The target is methylglyoxal synthase from Alphaproteobacteria, possibly a single domain of it: MSITLALVAHDRMKPALAEWAARHAAQLAPHRVVATATTGGVLRERNPHLAIRTVKSGPLGGDQQIGGMIAEGEIQALIFFPDPLAPQAHDVDVKALLRIALVYDVPCAFSPATADLLVAGGLLKG

The starting design is a 93-residue minibinder: MEELSFAEELEEFLKEFGFSEADRPIFDELKEEFEEFEENGSKGLLEYLQKIMNKAIELMLEATSDEEVAKVYDLAHIVERHLREIAKKQESQ

Here is the predicted structure of the unmutated complex.
Amino acid sequence: MSITLALVAHDRMKPALAEWAARHAAQLAPHRVVATATTGGVLRERNPHLAIRTVKSGPLGGDQQIGGMIAEGEIQALIFFPDPLAPQAHDVDVKALLRIALVYDVPCAFSPATADLLVAGGLLKG
Amino acid sequence: MEELSFAEELEEFLKEFGFSEADRPIFDELKEEFEEFEENGSKGLLEYLQKIMNKAIELMLEATSDEEVAKVYDLAHIVERHLREIAKKQESQ
Repeated sequence: MSITLALVAHDRMKPALAEWAARHAAQLAPHRVVATATTGGVLRERNPHLAIRTVKSGPLGGDQQIGGMIAEGEIQALIFFPDPLAPQAHDVDVKALLRIALVYDVPCAFSPATADLLVAGGLLKG
Repeated sequence: MEELSFAEELEEFLKEFGFSEADRPIFDELKEEFEEFEENGSKGLLEYLQKIMNKAIELMLEATSDEEVAKVYDLAHIVERHLREIAKKQESQ
């Protein structure tokens, strides 16, 4: 059964997210990806065969669009790689996205290793 | 002596972190469920990860400093490392 994953990363983590998608390309192939505009660009460059839908960039409201899609049940997993070197305690956009994922019990990963474990646990299996 | 168990390493982390007493039952539950997961292998891995990540998100939402955010990432790293070790072991069976 096909699912939709939201793939989001801060600038420094976009290459790591693209590499993660490439490592799992075969298992991702039957699924859909939603990404912010800039993340989607990096993903497409590395992964030309992924079915990617883009929303606006983060600064232009992309995170809010993804949060809305979570609330509507359109997204079944959130893969979000934050920049661990950037201040995040007061980042209202990051916290709002994480809060809505928690409310709707959407599986999340904050790192490539955790995302690998979600796949190992069967996230991408029908 | 070998590496610390998940329960031992988590307790050392919690001593340093100074978590709230309201969180104690949740961390005790996570330790107990990890032991059960160790016995059952990768069965239930997705559900266990989801529970851990939900707790990590709760702590992230409560964090008021970047130091507190960094501690949430440290907790996630401990969990990730131990789960990877279990997954590796079960690939050899």

The site combines target helix residues, including K95, L98, L102, T114, L117 and L118, with loops around P87–H90, D105–S111 and L123. The binder meets it with helix 3, helix 4 and the loop between them. All structures, and all judgments of whether binding rises, falls or holds, are computed rather than measured. Each variant is built on and compared with the working design, the best one so far.

## Variant 1: A63H

The predicted effect of A63H on binding is a large reduction. A63, in the binder's connecting loop, hydrogen-bonds through its backbone to target K95. With histidine there, the binder cannot be placed reliably. Histidine has the same backbone groups, so its bulk may be what the loop cannot accommodate.

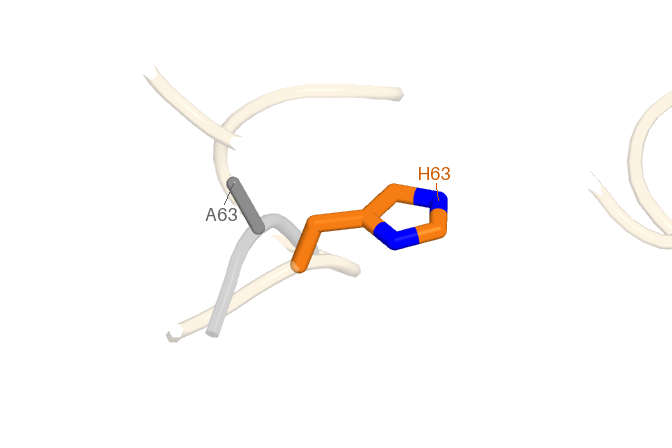
A63H has no target residue near enough to draw; close-ups show the old side chain in gray, the new in orange and target residues in blue. Dashes in these pictures mark polar contacts in a single prediction; the text follows the consensus of the predictions, so the two can differ.

## Variant 2: Q50N

With Q50N in place, predicted binding is about the same, and the working design stays. On helix 3, the shorter amide keeps a hydrogen bond to target D105 and contact with P107, but loses the bond to the D105 backbone. That bond appears dispensable here.

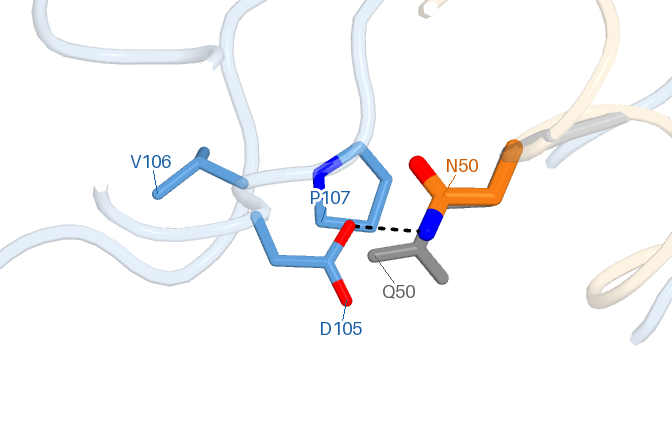
Q50N beside target D105, V106 and P107.

## Variant 3: L83R

L83R amounts to a large predicted setback. L83, on binder helix 4, rests against target L117, and the arginine variant yields no dependable model of the complex. A charged group probably suits this hydrophobic contact poorly.

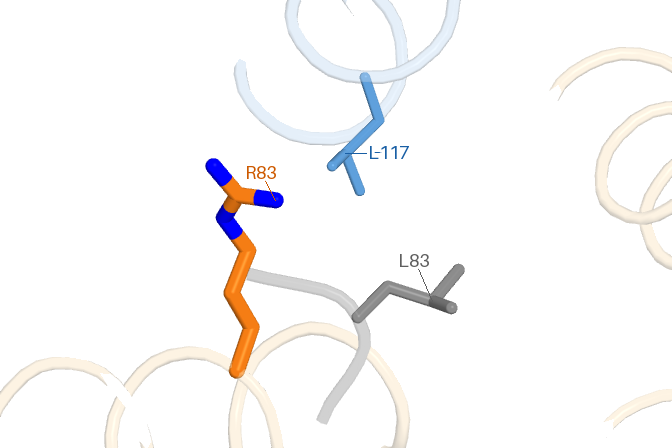
L83R overlaid on the working design's pose, with target L117.

## Variant 4: S65F

The computed effect of S65F is a large reduction in binding. Binder loop residue S65 only grazes target A89, yet phenylalanine leaves the binding geometry uncertain. So slight a contact does not explain the loss.

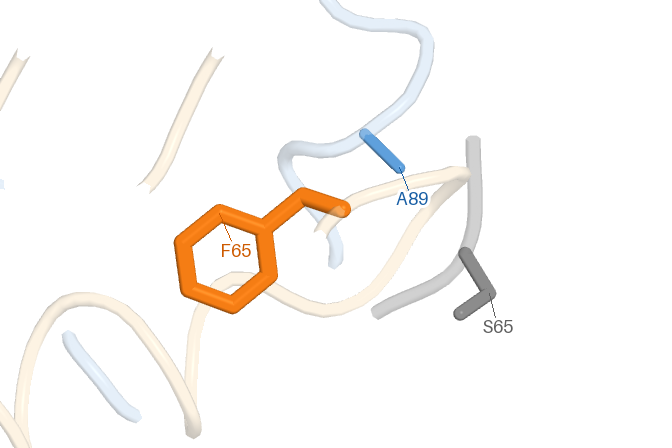
S65F overlaid on the working design's pose, with target A89.

## Variant 5: L46Y, M60D, D66F

With L46Y, M60D and D66F, modelled binding is far weaker. In the working design, L46 sits against target L118, G121 and L123, M60 brushes target K95, L98 and F110, and D66 hydrogen-bonds to the target backbone at Q88 and A89. The variant has no reliable placement. Adding polar groups near hydrophobic surfaces or removing the aspartate's bonds could each be responsible.

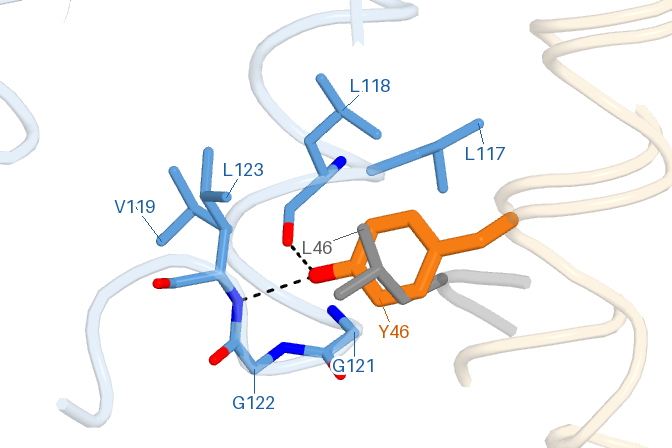
L46Y among target L117, L118, G121 and L123.

## Variant 6: L46F, L61A

Together, L46F and L61A are a predicted setback. Binder F46 keeps the leucine's partners and adds target P107. Further along helix 3, A61 scarcely reaches target K95, where leucine lay against K95 and R99 and made a backbone hydrogen bond. That lost contact is a plausible cause, though neither substitution is tested alone.

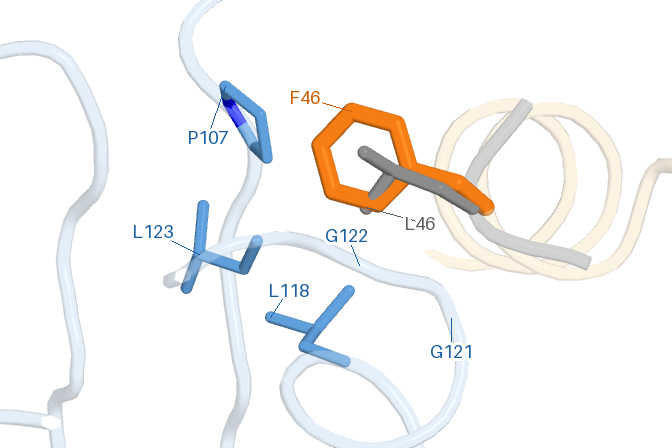
L46F with target P107, L118, G121 and L123.

## Variant 7: L45E

The expected effect of L45E is reduced binding. L45, on binder helix 3, covers target A120 and G121, while glutamate finds no lasting partner. These small residues offer no countercharge, which likely favors a nonpolar side chain.

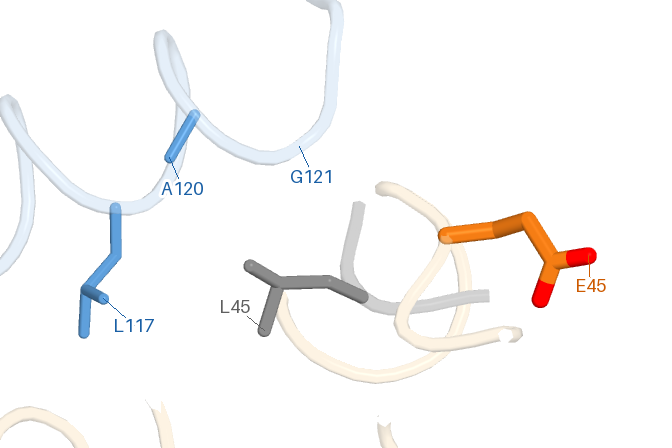
L45E near target L117, A120 and G121.

## Variant 8: Q50H, A76E

With Q50H and A76E in place, predicted binding is stronger, and both enter the working design. Binder H50 preserves the hydrogen bonds to target D105 and the P107 contact, while its ring also lies against D105 and V106. On helix 4, A76 had no stable contact. E76 reaches target F110 and T114, hydrogen-bonding to the F110 backbone and to T114. A carboxylate is a good acceptor for backbone amides and hydroxyls, but either substitution, or both, could supply the gain.

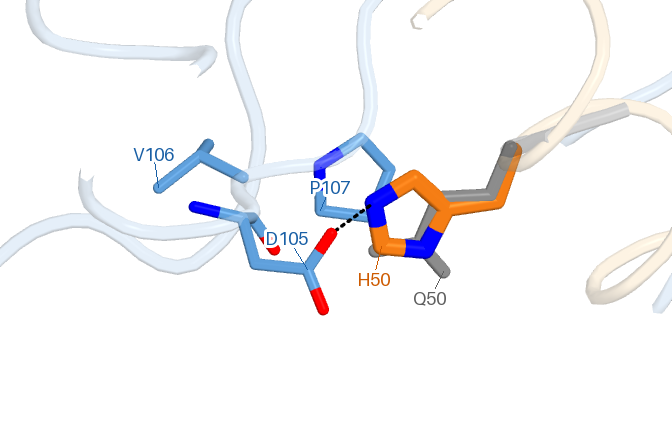
Q50H beside target D105, V106 and P107.

## Variant 9: L61R

L61R is a computed setback. The binder's leucine touches target K95 and R99, whereas arginine retains only R99. Leucine can lie along the hydrocarbon stems of these basic residues, while another positive charge is probably unwelcome.

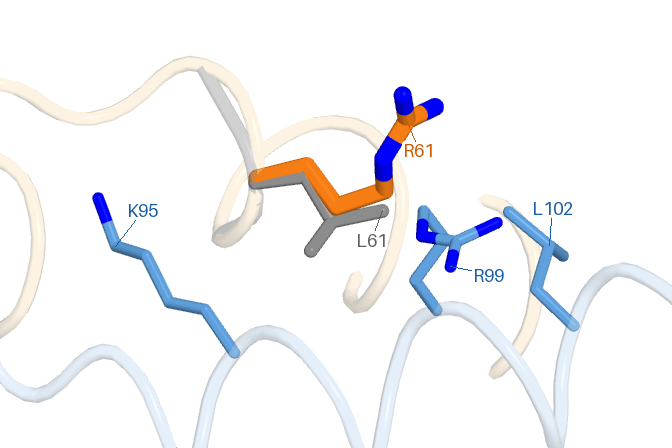
L61R with target K95, R99 and L102.

## Variant 10: L46M, L61I, E80R

The joint effect of L46M, L61I and E80R is a predicted reduction in binding. Binder M46 loses target L118, and I61 trades packing against target K95 for a backbone hydrogen bond. Binder R80 extends beyond target A113 to T114 and L117. Nearby, binder E76 gains a bond to target S111 but loses its F110 backbone bond and its packing on F110 and T114. Arginine may disturb that neighbor, though the causes cannot be separated.

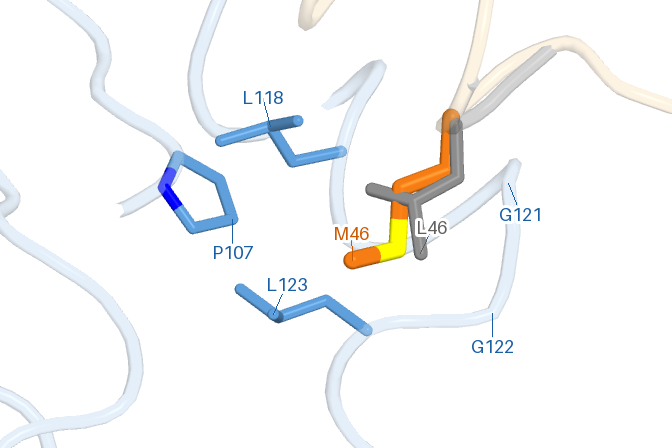
L46M near target P107, L118, G121 and L123.

## Variant 11: N54R, D66W, E76Y

With N54R, D66W and E76Y, modelled binding is far weaker. Binder R54 forms a salt bridge with target D105, and binder Y76 keeps the glutamate's contacts. Binder W66 spreads over target P84–A86, A89 and H90, giving up the bonds to the Q88 and A89 backbone. Binder H50 also loses its bond to the target D105 backbone, and V69 loses target A89. The added surface may not repay those losses, but no single substitution can be blamed.

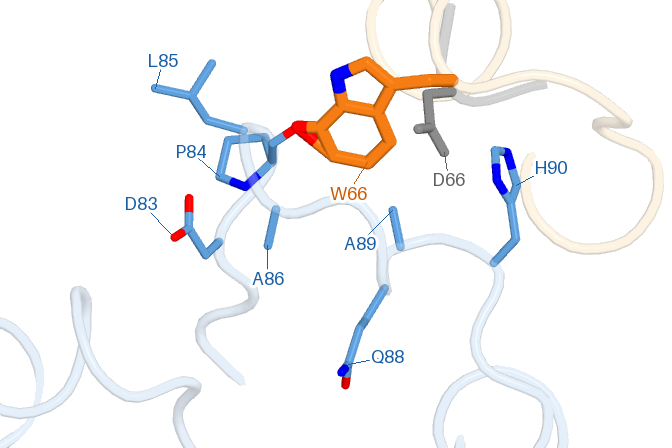
D66W beside target D83–A86 and Q88–H90.

## Variant 12: M53I, M60Q, L61Q

M53I, M60Q and L61Q add up to a large predicted setback. On helix 3, I53 retains target C108, F110 and T114 but loses A109. Both glutamines hydrogen-bond to target K95, although Q61 no longer packs against it. Branching at 53 or reduced hydrophobicity at 60 and 61 may outweigh the new bonds.

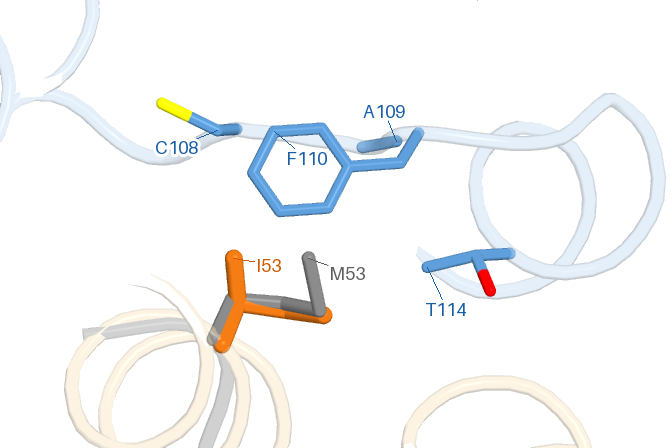
M53I with target C108, A109, F110 and T114.

## Variant 13: M60L, R84L

The computed effect of M60L with R84L is neutral, so neither is kept. Both binder positions previously made only glancing contacts. L60 now meets target F110 and bonds through its backbone to K95, L84 meets target L117, and binder E80 gains bonds to target S111 and T114. The contacts do not explain why no benefit follows.

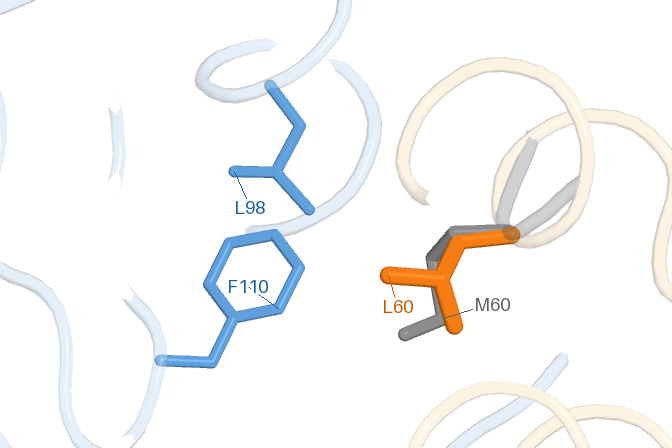
M60L beside target L98 and F110.

## Variant 14: E80S

With E80S in place, predicted binding is stronger, and the substitution is carried forward. On helix 4, glutamate leaned on target A113, whereas serine hydrogen-bonds to T114. A small, neutral side chain probably fits this spot better, and may ease repulsion with binder E76 one turn away.

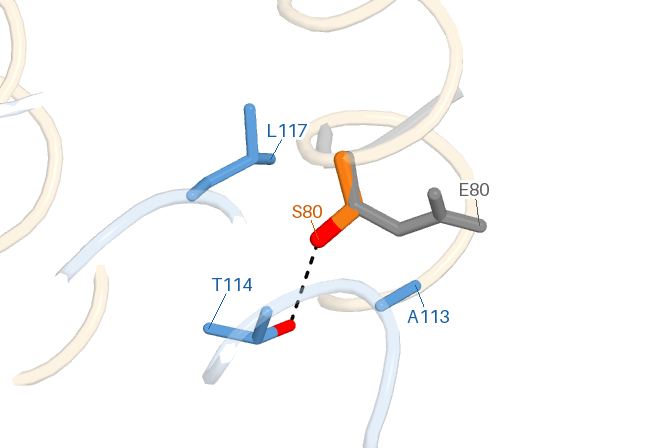
E80S with target A113, T114 and L117.

## Variant 15: L45R, L46F, S65R

L45R, L46F and S65R make a large computed setback. Binder R45 loses target A120 and only skims G121, and binder R65 has no steady partner. Binder F46 adds target P107, G122 and a backbone bond to G121. Elsewhere, binder H50 loses target V106, and binder R84 loses a salt bridge to target D116. Charge at 45 is a reasonable suspect given L45E, but is not isolated here.

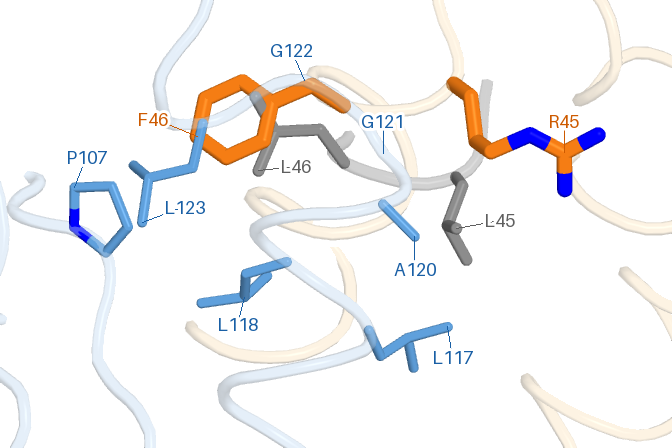
L45R and L46F near target P107, L117, L118 and A120–L123.

## Variant 16: M53L, N54H, T64D

The predicted effect of M53L, N54H and T64D is reduced binding. Binder M53 spans target C108, A109, F110 and T114, while leucine keeps only T114. Binder H54 swaps a hydrogen bond to target D105 for one to the V106 backbone, and binder D64 bonds through its backbone to target H90. Binder E76 gains the side chain of target S111 but loses the F110 and S111 backbone. Looser contact along this target loop may underlie the decline.

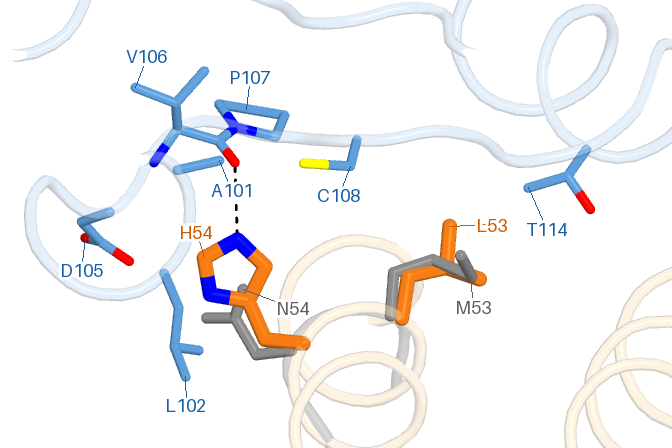
M53L and N54H with target L102, D105–C108 and T114.

## Variant 17: L46I, M53I, S80R

With L46I, M53I and S80R, binding is expected to be far weaker. Binder I46 exchanges target L118 for G122, and I53 again loses target A109. Binder R80 still bonds to target T114 and adds packing there and on A113 and L117, but contacts with target P82, V106 and A120 disappear elsewhere. The β-branched isoleucines or the bulky arginine may shift how the helices sit.

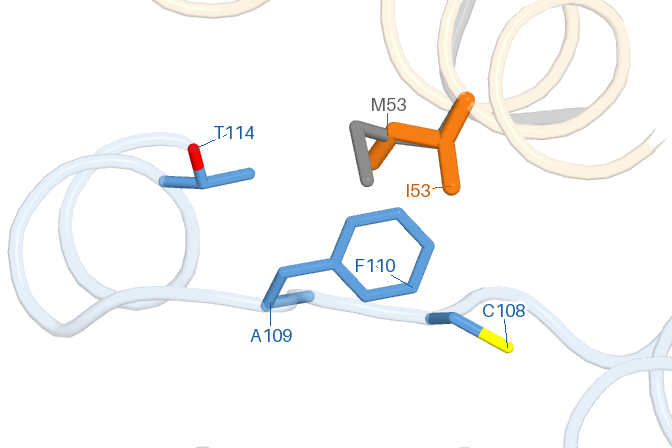
M53I beside target C108–F110 and T114.

## Variant 18: K55G, M60L, L83F

K55G, M60L and L83F together are a predicted improvement, and all are kept. Binder position 55 has no stable target contact before or after. Binder L60 settles against target L98 and bonds through its backbone to K95, while F83 presents a larger hydrophobic face to target L117. Binder L45 moves from target A120 to L117, E76 gains a bond to target S111, and S80 meets target A113, though M53 loses target C108 and A109. M60L also appeared in a neutral variant, and the credit remains unassigned.

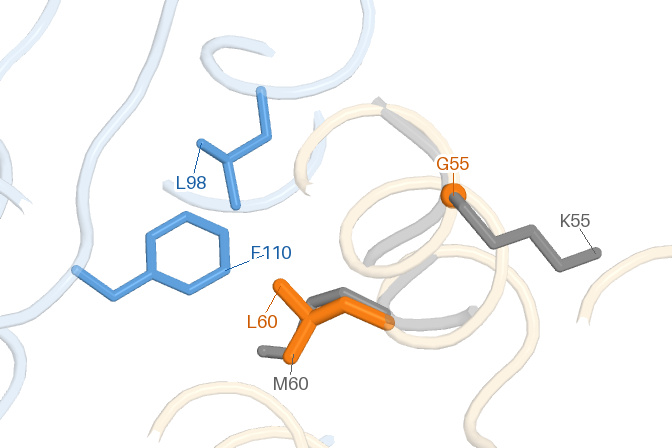
M60L and K55G, with target L98 and F110.

## The resulting design

Variant 18 is the best overall, carrying Q50H, K55G, M60L, A76E, E80S and L83F. It is predicted to bind far better than the starting design, and its interface is modelled with confidence.

Its sequence is: MEELSFAEELEEFLKEFGFSEADRPIFDELKEEFEEFEENGSKGLLEYLHKIMNGAIELLLEATSDEEVAKVYDLEHIVSRHFREIAKKQESQ

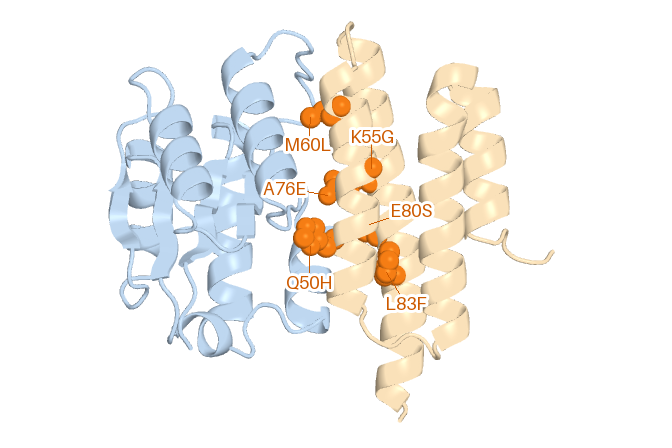
The final complex, with the target in pale blue, the binder in pale orange and side chains that differ from the start as orange spheres.

The predictions favor a hydrophobic face on binder helix 3. L45, L46 and L49 cover the target patch around L117, L118 and G121, M53 and I57 meet target F110, and L60 and L61 lie against target K95, L98 and R99. On helix 4, V69 and Y73 contact the target loop at P87 and P82, and leucine or phenylalanine at 83 suits target L117.

They favor polar binder residues where hydrogen-bond partners are available: H50 and N54 at target D105, D66 at the target A89 backbone, and E76 at target F110, S111 and T114, with a small serine nearby at 80. They argue against glutamate at binder position 45, arginine at 61 or 83, and bulky rings at loop positions 63 and 65. Replacing L46, M53 or D66 also looks unfavorable, although that evidence comes only from combined substitutions.